The target is a metallo-beta-lactamase domain-containing protein from Strongyloidea.

Target sequence: MKGNQPMVIWTPGHTPDSLVLWYAYDQRLFIGDLFYRYADIMLSYEYTNIKDYEASLRKIIGLVMKQREPKKLRYSSAKSDADNECLPAFKHYHRFILSVLAGTHIGFPLRIDEAEGWRFETRDKAMRVILGRDIVKRLNQAREKAQQYR

Starting minibinder sequence: RRRRRRLRLPPLLPRPRPRRSSSDPDSLTFDLVVRVGDRVFVFRFPFRRAFARLRQILRIIRTFLKVVLPR

Modelled complex:
Amino acid sequence: MKGNQPMVIWTPGHTPDSLVLWYAYDQRLFIGDLFYRYADIMLSYEYTNIKDYEASLRKIIGLVMKQREPKKLRYSSAKSDADNECLPAFKHYHRFILSVLAGTHIGFPLRIDEAEGWRFETRDKAMRVILGRDIVKRLNQAREKAQQYR
Amino acid sequence: RRRRRRLRLPPLLPRPRPRRSSSDPDSLTFDLVVRVGDRVFVFRFPFRRAFARLRQILRIIRTFLKVVLPR
């Protein structure tokens, strides 16, 4: 077992080639652009896959929960979080994303140069995401379809 | 006299492939070795056609080195 070498974990969704590094020696995850606190993640590209994104969040939480001391794991992102506790942030963000997918979190429309869509954020503004119009449309259609079959 | 078709440097095509084709591209790896002083780090990436984006790899490695190495 070589805990002194980082392990690459494939975490598609934001892009098909998104990845996370697990560095067991430091008990730290490097999550790249998986998410940020207090800053938006853009889920608005044609290659973005929201189903894969949610599954990747579950995969990373699962990895954390498998460790001997899950509460001690920390993470660094590519942008905003140099150092933070994994479990509170990962669980909060995952529940936030689930609420967005379920339609129970209300978003606000916006227009940004390359992104047209909807911003979703928690009241404390810590968890934020922008979903592209096609993704939002698809989620709404799926919800309408499920309602028809009732 | 025969030419060897050995070297091509195209970026891989990002075409979707069957995710579960038989035991195939998931077995391919790309190793990036980074040497800093006496420390050697080996980043072994599973080679998938979707992993053609070097910029994302470099961003996460930069963050890793910034955090793991002393100031």
């Amino acid at each position: 077992m070589k805990g002194n070498q980082p392990m690459v974990i494939w975490t598609p969704g934001h892009t098909p080639d998104s990845l996370v590094l697990w560095y067991a020696y430091d008990q730290r995850l490097f999550i790249g652009d998986l998410f940020y606190r207090y800053a938006d993640i853009m889920l608005s590209y044609e290659y973005t896959n929201i189903k894969d994104y949610e599954a990747s969040l579950r995969k990373i939480i699962g990895l954390v929960m498998k460790q001997r001391e899950p509460k001690k794991l920390r993470y660094s992102s590519a942008k905003s979080d140099a150092d933070n506790e994994c479990l509170p942030a990962f669980k909060h963000y995952h529940r936030f994303i689930l609420s967005v997918l379920a339609g129970t979190h209300i978003g606000f429309p916006l227009r940004i140069d390359e992104a047209e869509g909807w911003r979703f954020e928690t009241r404390d503004k810590a968890m934020r995401v922008i979903l592209g119009r096609d993704i939002v449309k698809r989620l709404n259609q799926a919800r309408e379809k499920a309602q028809q079959y009732r | 006299r025969r030419r060897r078709r050995r070297l091509r440097l195209p970026p891989l095509l990002p075409r979707p492939r069957p995710r579960r084709s038989s035991s195939d591209p998931d077995s391919l790896t790309f190793d990036l070795v980074v040497r800093v002083g006496d420390r050697v780090f080996v980043f072994r990436f599973p080679f998938r056609r979707a992993f053609a984006r070097l910029r994302q790899i470099l961003r996460i490695i930069r963050t890793f080195l910034k955090v793991v190495l002393p100031r």

Every structure and binding outcome described here comes from computational prediction rather than experimental measurement.

The first step applies F43A/A50I to the starting design, our initial template, and predicted affinity falls sharply. In the template, F43 on the binder's second strand rests against target P6 and L21, while A50, in a loop, touches target P16. The variant yields no reliable model of the complex. Alanine probably leaves a hydrophobic gap where the ring was, but the two mutations cannot be separated here.

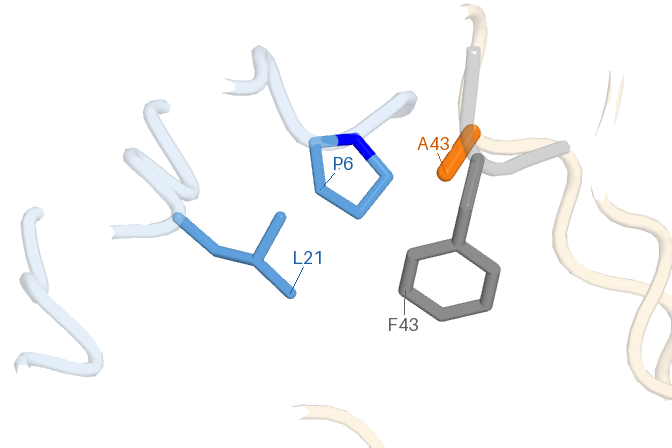
F43A beside target P6 and L21, with the old side chain in gray, the new one in orange and target residues in blue. Each close-up shows one of several predicted models, with close polar atoms joined by dashes; the text counts only contacts that most of the models share.

Judged against the template, V68I confers essentially no change in predicted binding. V68, on the binder's helix, contacts target Y23, and the longer isoleucine also reaches D26 and F30. Touching more of the target does not necessarily improve a design, and the template keeps valine.

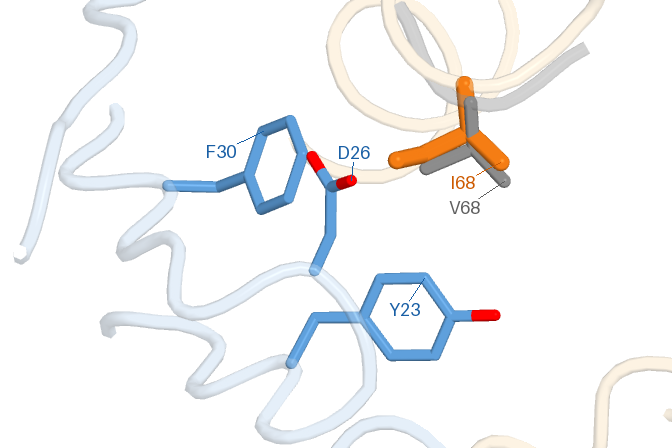
V68I with target Y23, D26 and F30.

Variant A52R comes out at predicted parity. The loop alanine only grazes target D17, whereas arginine forms a hydrogen bond to it involving the backbone. Opposite charges might suggest a salt bridge, but none appears, and the mutation is not kept.

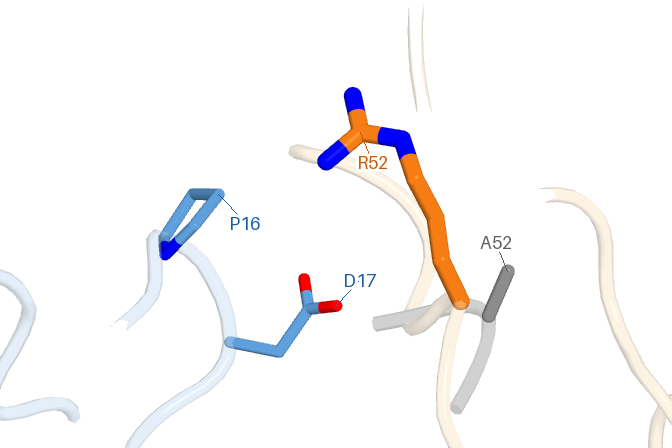
A52R near target P16 and D17.

For R49N/A52R, the predicted outcome is no appreciable change in affinity. R49 has no stable contact with the target, and its replacement merely brushes target D17. R52 also just skims D17, so its hydrogen bond from the previous step seems marginal. The template stands.

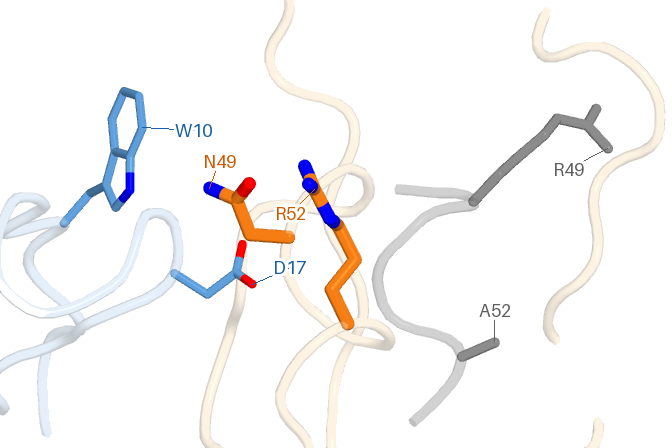
R49N/A52R near target W10 and D17, with the old binder superimposed on the new pose.

Predicted affinity is maintained following R49N alone. The asparagine now lies against target W10, and the binder's A52 settles onto target D17. These loop contacts bring no evident benefit, so R49 stays.

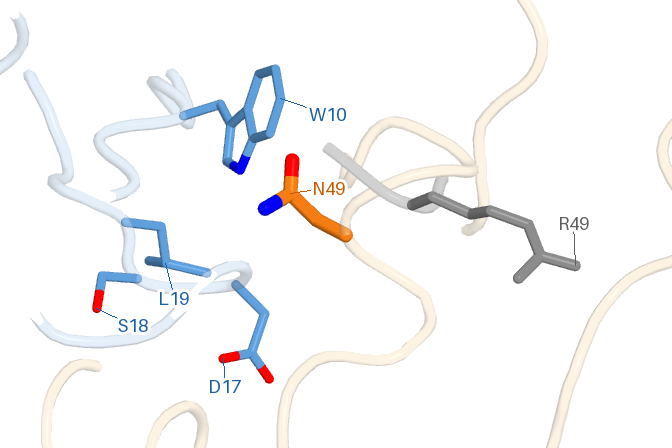
R49N near target W10, D17, S18 and L19, with the old binder superimposed on the new pose.

Compared with the template, I60H/V67I weakens predicted binding. I60 projects from the helix into a largely hydrophobic patch formed by target L19, V20, L21, F30 and G32. Histidine keeps L19 and L21 and hydrogen-bonds to the L19 backbone, but loses the rest. I67 meets target R28 and F30 just as valine does. Elsewhere, binder R39 gains a hydrogen bond to target Y23, and binder Q56 loses one to target T15. A polar ring in a greasy patch is the likelier culprit, though it is not tested alone. Both mutations are dropped.

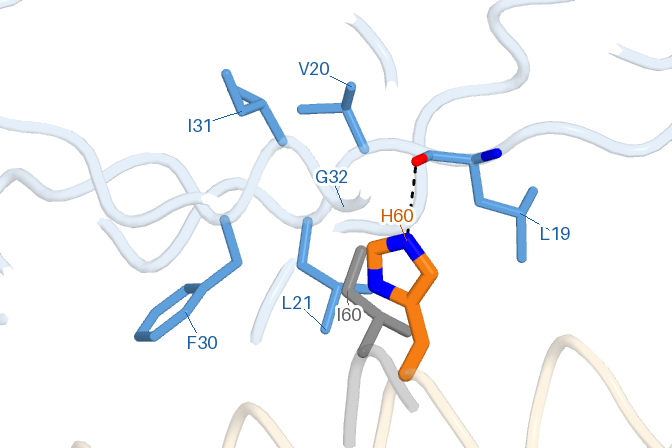
I60H among target L19, V20, L21, F30, I31 and G32.

Variant F43Q gives a large predicted loss, and the complex can no longer be placed with confidence. This single mutation shows that position 43 matters. Glutamine has reasonable length, but its amide is presumably a poor partner for the nonpolar faces of target P6 and L21 that phenylalanine covers.

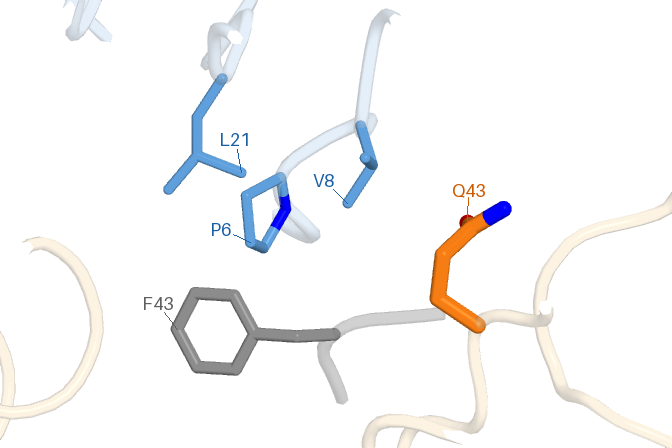
F43Q near target P6, V8 and L21, with the variant superimposed on the earlier design's pose.

With A50N, the prediction is roughly unchanged affinity. Asparagine gives up alanine's contact with target P16 and lightly touches D17 instead. The P16 contact appears dispensable in this template, which remains as it is.

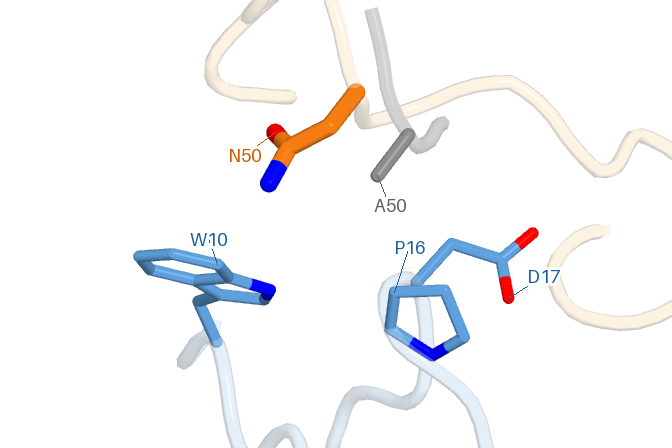
A50N near target W10, P16 and D17.

Following F41A/A52E, predicted affinity decreases steeply, and no dependable pose emerges. F41, on the second strand, makes only glancing contact with target N4, Q5, P6 and Y23, and A52 sits at the fringe of target D17. Such light contacts do not explain the size of the loss. The ring may support the binder's own fold, or glutamate may repel D17. Neither mutation is adopted.

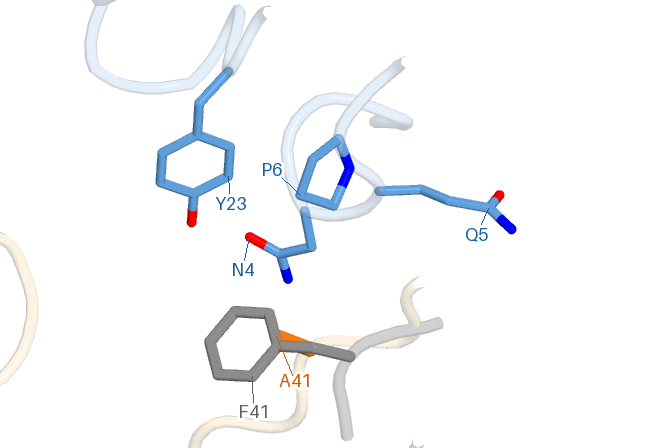
F41A beside target N4, Q5, P6 and Y23.

Relative to the template, I60W confers greatly diminished predicted binding, again without a credible complex. Tryptophan is hydrophobic, but far bulkier than the isoleucine that fits among target L19, L21 and F30. The likely lesson is that this site limits size as well as polarity.

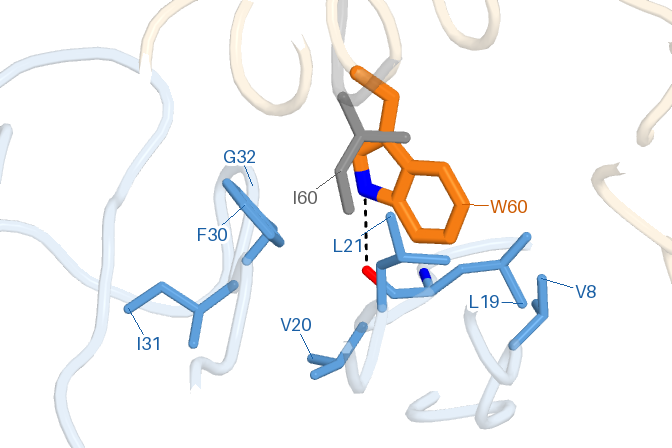
I60W among target V8, L19, V20, L21, F30, I31 and G32.

Variant A50V/F51R is predicted to bind about as well as the template. V50 trades the contact with target P16 for a faint one with D17, and R51 loses phenylalanine's slight touch on D17. Binder I60 also slips off target L19. The loop again appears tolerant at this stage, but nothing is gained or carried forward.

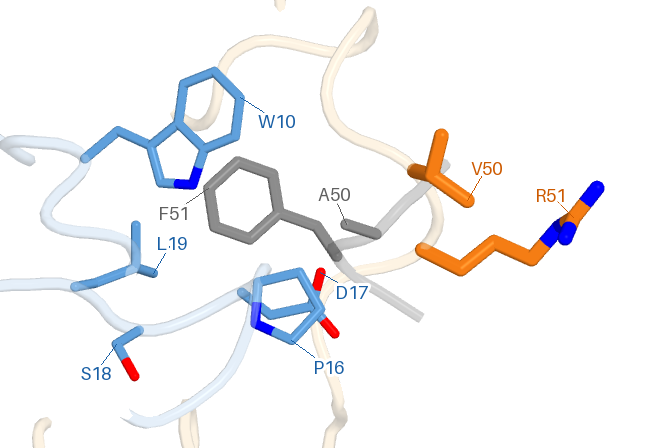
A50V/F51R near target W10, P16, D17, S18 and L19.

The predicted outcome for F43Y/I60H is a severe loss of affinity, with no trustworthy pose. Both mutations put polar groups where hydrophobic side chains meet target L21. H60 still allows a pose when paired with V67I, which casts suspicion on the tyrosine hydroxyl, although the combination may be responsible. The template is unchanged.

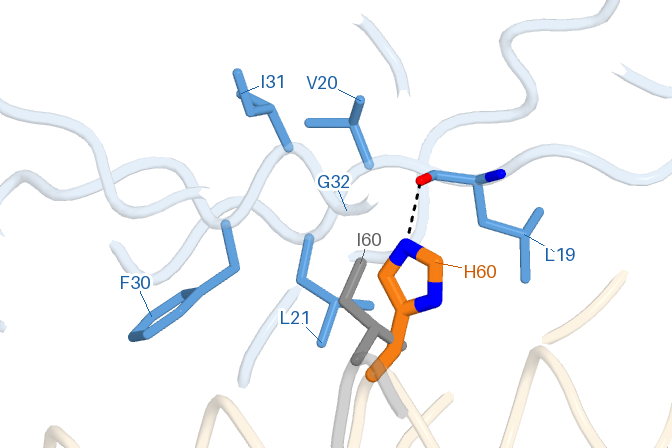
I60H with target L19, V20, L21, F30, I31 and G32.

Predicted affinity increases following L13P/I60V. Position 13, in a binder loop, has no lasting target contact as either leucine or proline. Valine retains target L19 and L21 while releasing V20, F30 and G32. Nearby, binder Q56 exchanges its hydrogen bond to target T15 for one to D33, and comes to rest against D17 and S18. A smaller nonpolar residue may let the helix seat differently, and proline may stiffen the loop, but neither can claim the credit alone. L13P/I60V becomes the template.

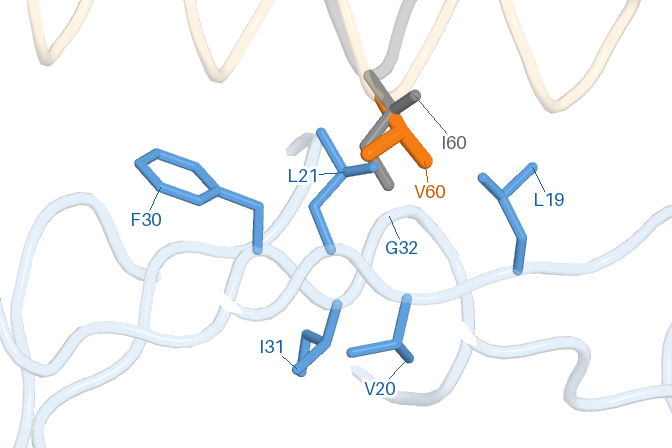
I60V among target L19, V20, L21, F30, I31 and G32.

Judged against this new template, F43L leaves predicted binding about the same. Leucine preserves the contacts with target P6 and L21 and adds V8. Set beside the glutamine result, this suggests that position 43 needs nonpolar bulk more than an aromatic ring. With no advantage to leucine, F43 stays.

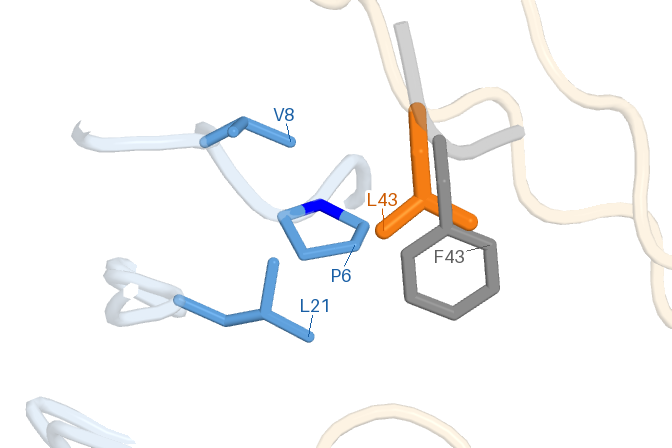
F43L against target P6, V8 and L21.

Variant L12N/P16I shows a large predicted loss. Both positions lie in the binder's early loop region: L12 only grazes target Y47, and binder P16 and both replacements make no persistent contact. Binder Q56 moves from target S18 toward T15. These small changes hardly account for the result, which may reflect altered loop conformation. The pair is discarded.

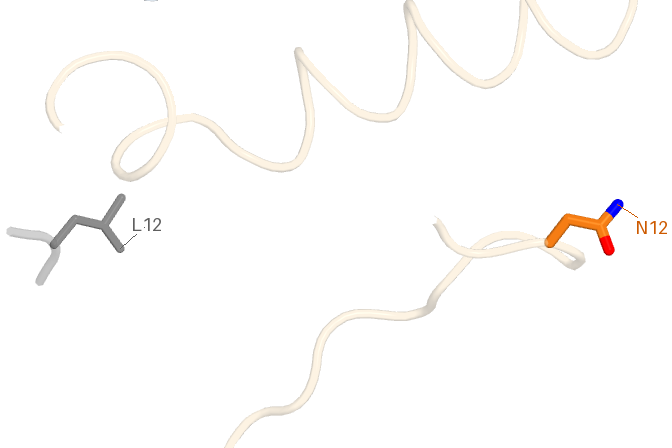
L12N, with the old binder superimposed on the new pose and no target residue close enough to be drawn.

For I57F, the predicted outcome is a gain of affinity. I57, on the helix, scarcely reaches target L19, whereas phenylalanine packs against it. The pose shifts, bringing binder F43 onto target V8 and binder T63 onto target F30, and adding a backbone hydrogen bond between binder R55 and target D17. The larger ring plausibly fills spare room beside L19 and helps the surrounding surfaces meet. I57F joins the template.

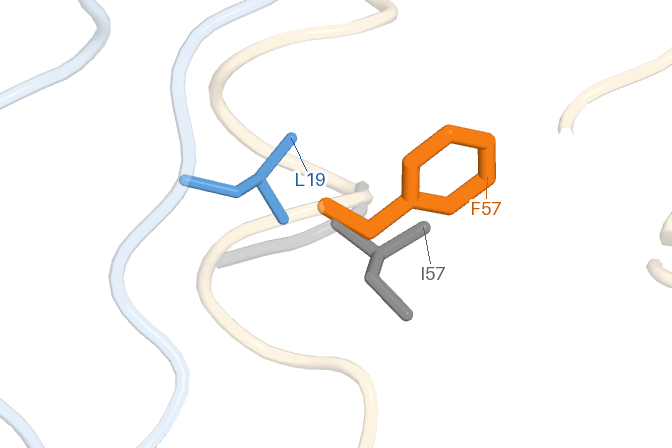
I57F beside target L19.

When R49N is applied to the updated template, predicted affinity drops sharply. R49 still has no stable target contact, and asparagine only brushes target W10. Its neighbors suffer, however: binder A50 loses target W10 and P16, and binder F51 loses W10. The same mutation is neutral in the starting design, so its effect depends on context. Perhaps R49 helps shape a loop that now matters more because it lies against W10. Arginine is retained.

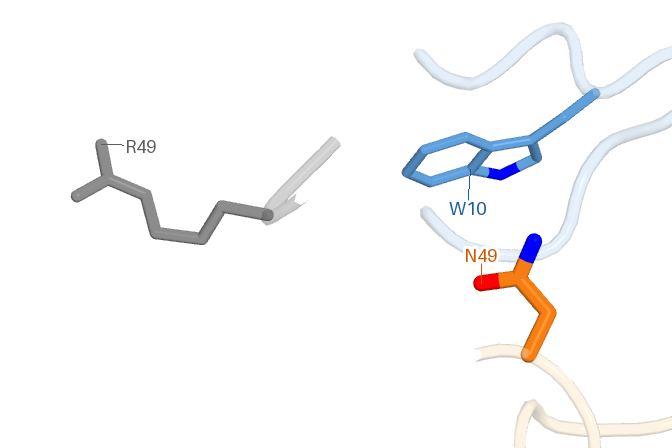
R49N near target W10, with the old binder superimposed on the new pose.

Against the same template, R49N/A50V confers much weaker predicted binding. Neither new residue holds a target contact, so position 50 forfeits target W10 and P16, and binder R48 also leaves W10. The pose shifts and the strand changes partners. Binder V40 and V42 lose their backbone hydrogen bonds to target Q5, while V42 pairs with target N4 and binder R44 with target P6 and V8. The new pairing evidently does not compensate. Since R49N alone is already very costly, the contribution of A50V is unclear, and neither is kept.

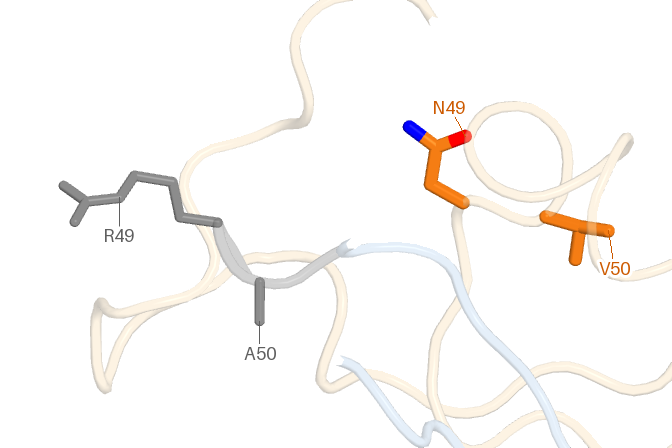
R49N/A50V, with the old binder superimposed on the new pose and no target residue close enough to be drawn.

The best design overall carries L13P/I57F/I60V. It is predicted to bind far better than the starting design, with a confidently modelled interface.

Final sequence: RRRRRRLRLPPLPPRPRPRRSSSDPDSLTFDLVVRVGDRVFVFRFPFRRAFARLRQFLRVIRTFLKVVLPR

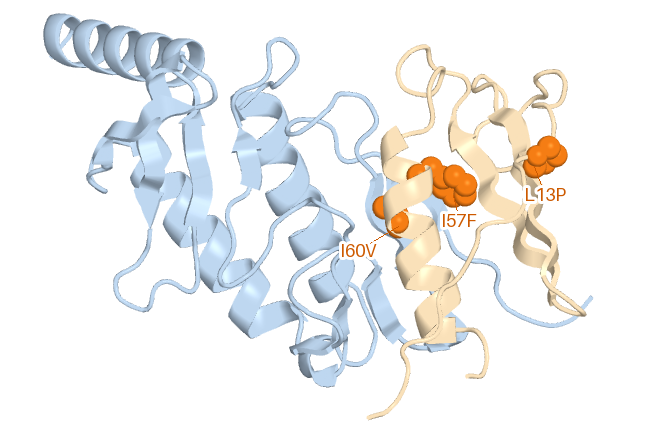
The whole final complex, with the target in pale blue, the binder in pale orange and side chains that differ from the start as orange spheres.

For this target, the predictions favor a strand and a helix that together cover the hydrophobic surface formed by target P6, V8, L19, L21, Y23 and F30. On the binder's strand, V40 and V42 make backbone hydrogen bonds to target Q5, F45 covers target V8, and position 43 calls for a sizable nonpolar side chain, either phenylalanine or leucine. On the helix, the favored arrangement is phenylalanine at 57 against target L19 and a compact aliphatic residue at 60, valine in the best design. T63, F64, V67 and V68 extend the coverage across target F30 and Y23.

The polar border of this surface is met by binder R55 and Q56, which form backbone hydrogen bonds with target D17, and by Q56 and R59, which engage target D33 through a hydrogen bond and a salt bridge. In the best design, the loop from R48 to F51 lies against target W10 and is best left intact, including R49.

The predictions disfavor glutamine at 43, tryptophan at 60 and, once the loop rests on W10, asparagine at 49. Evidence from paired mutations also argues for caution with alanine or tyrosine at 43, histidine at 60, and the combinations F41A/A52E and L12N/P16I. Extra contacts at 52 or 68 bring no predicted benefit, while a residue that hardly touches the target may still be costly to replace.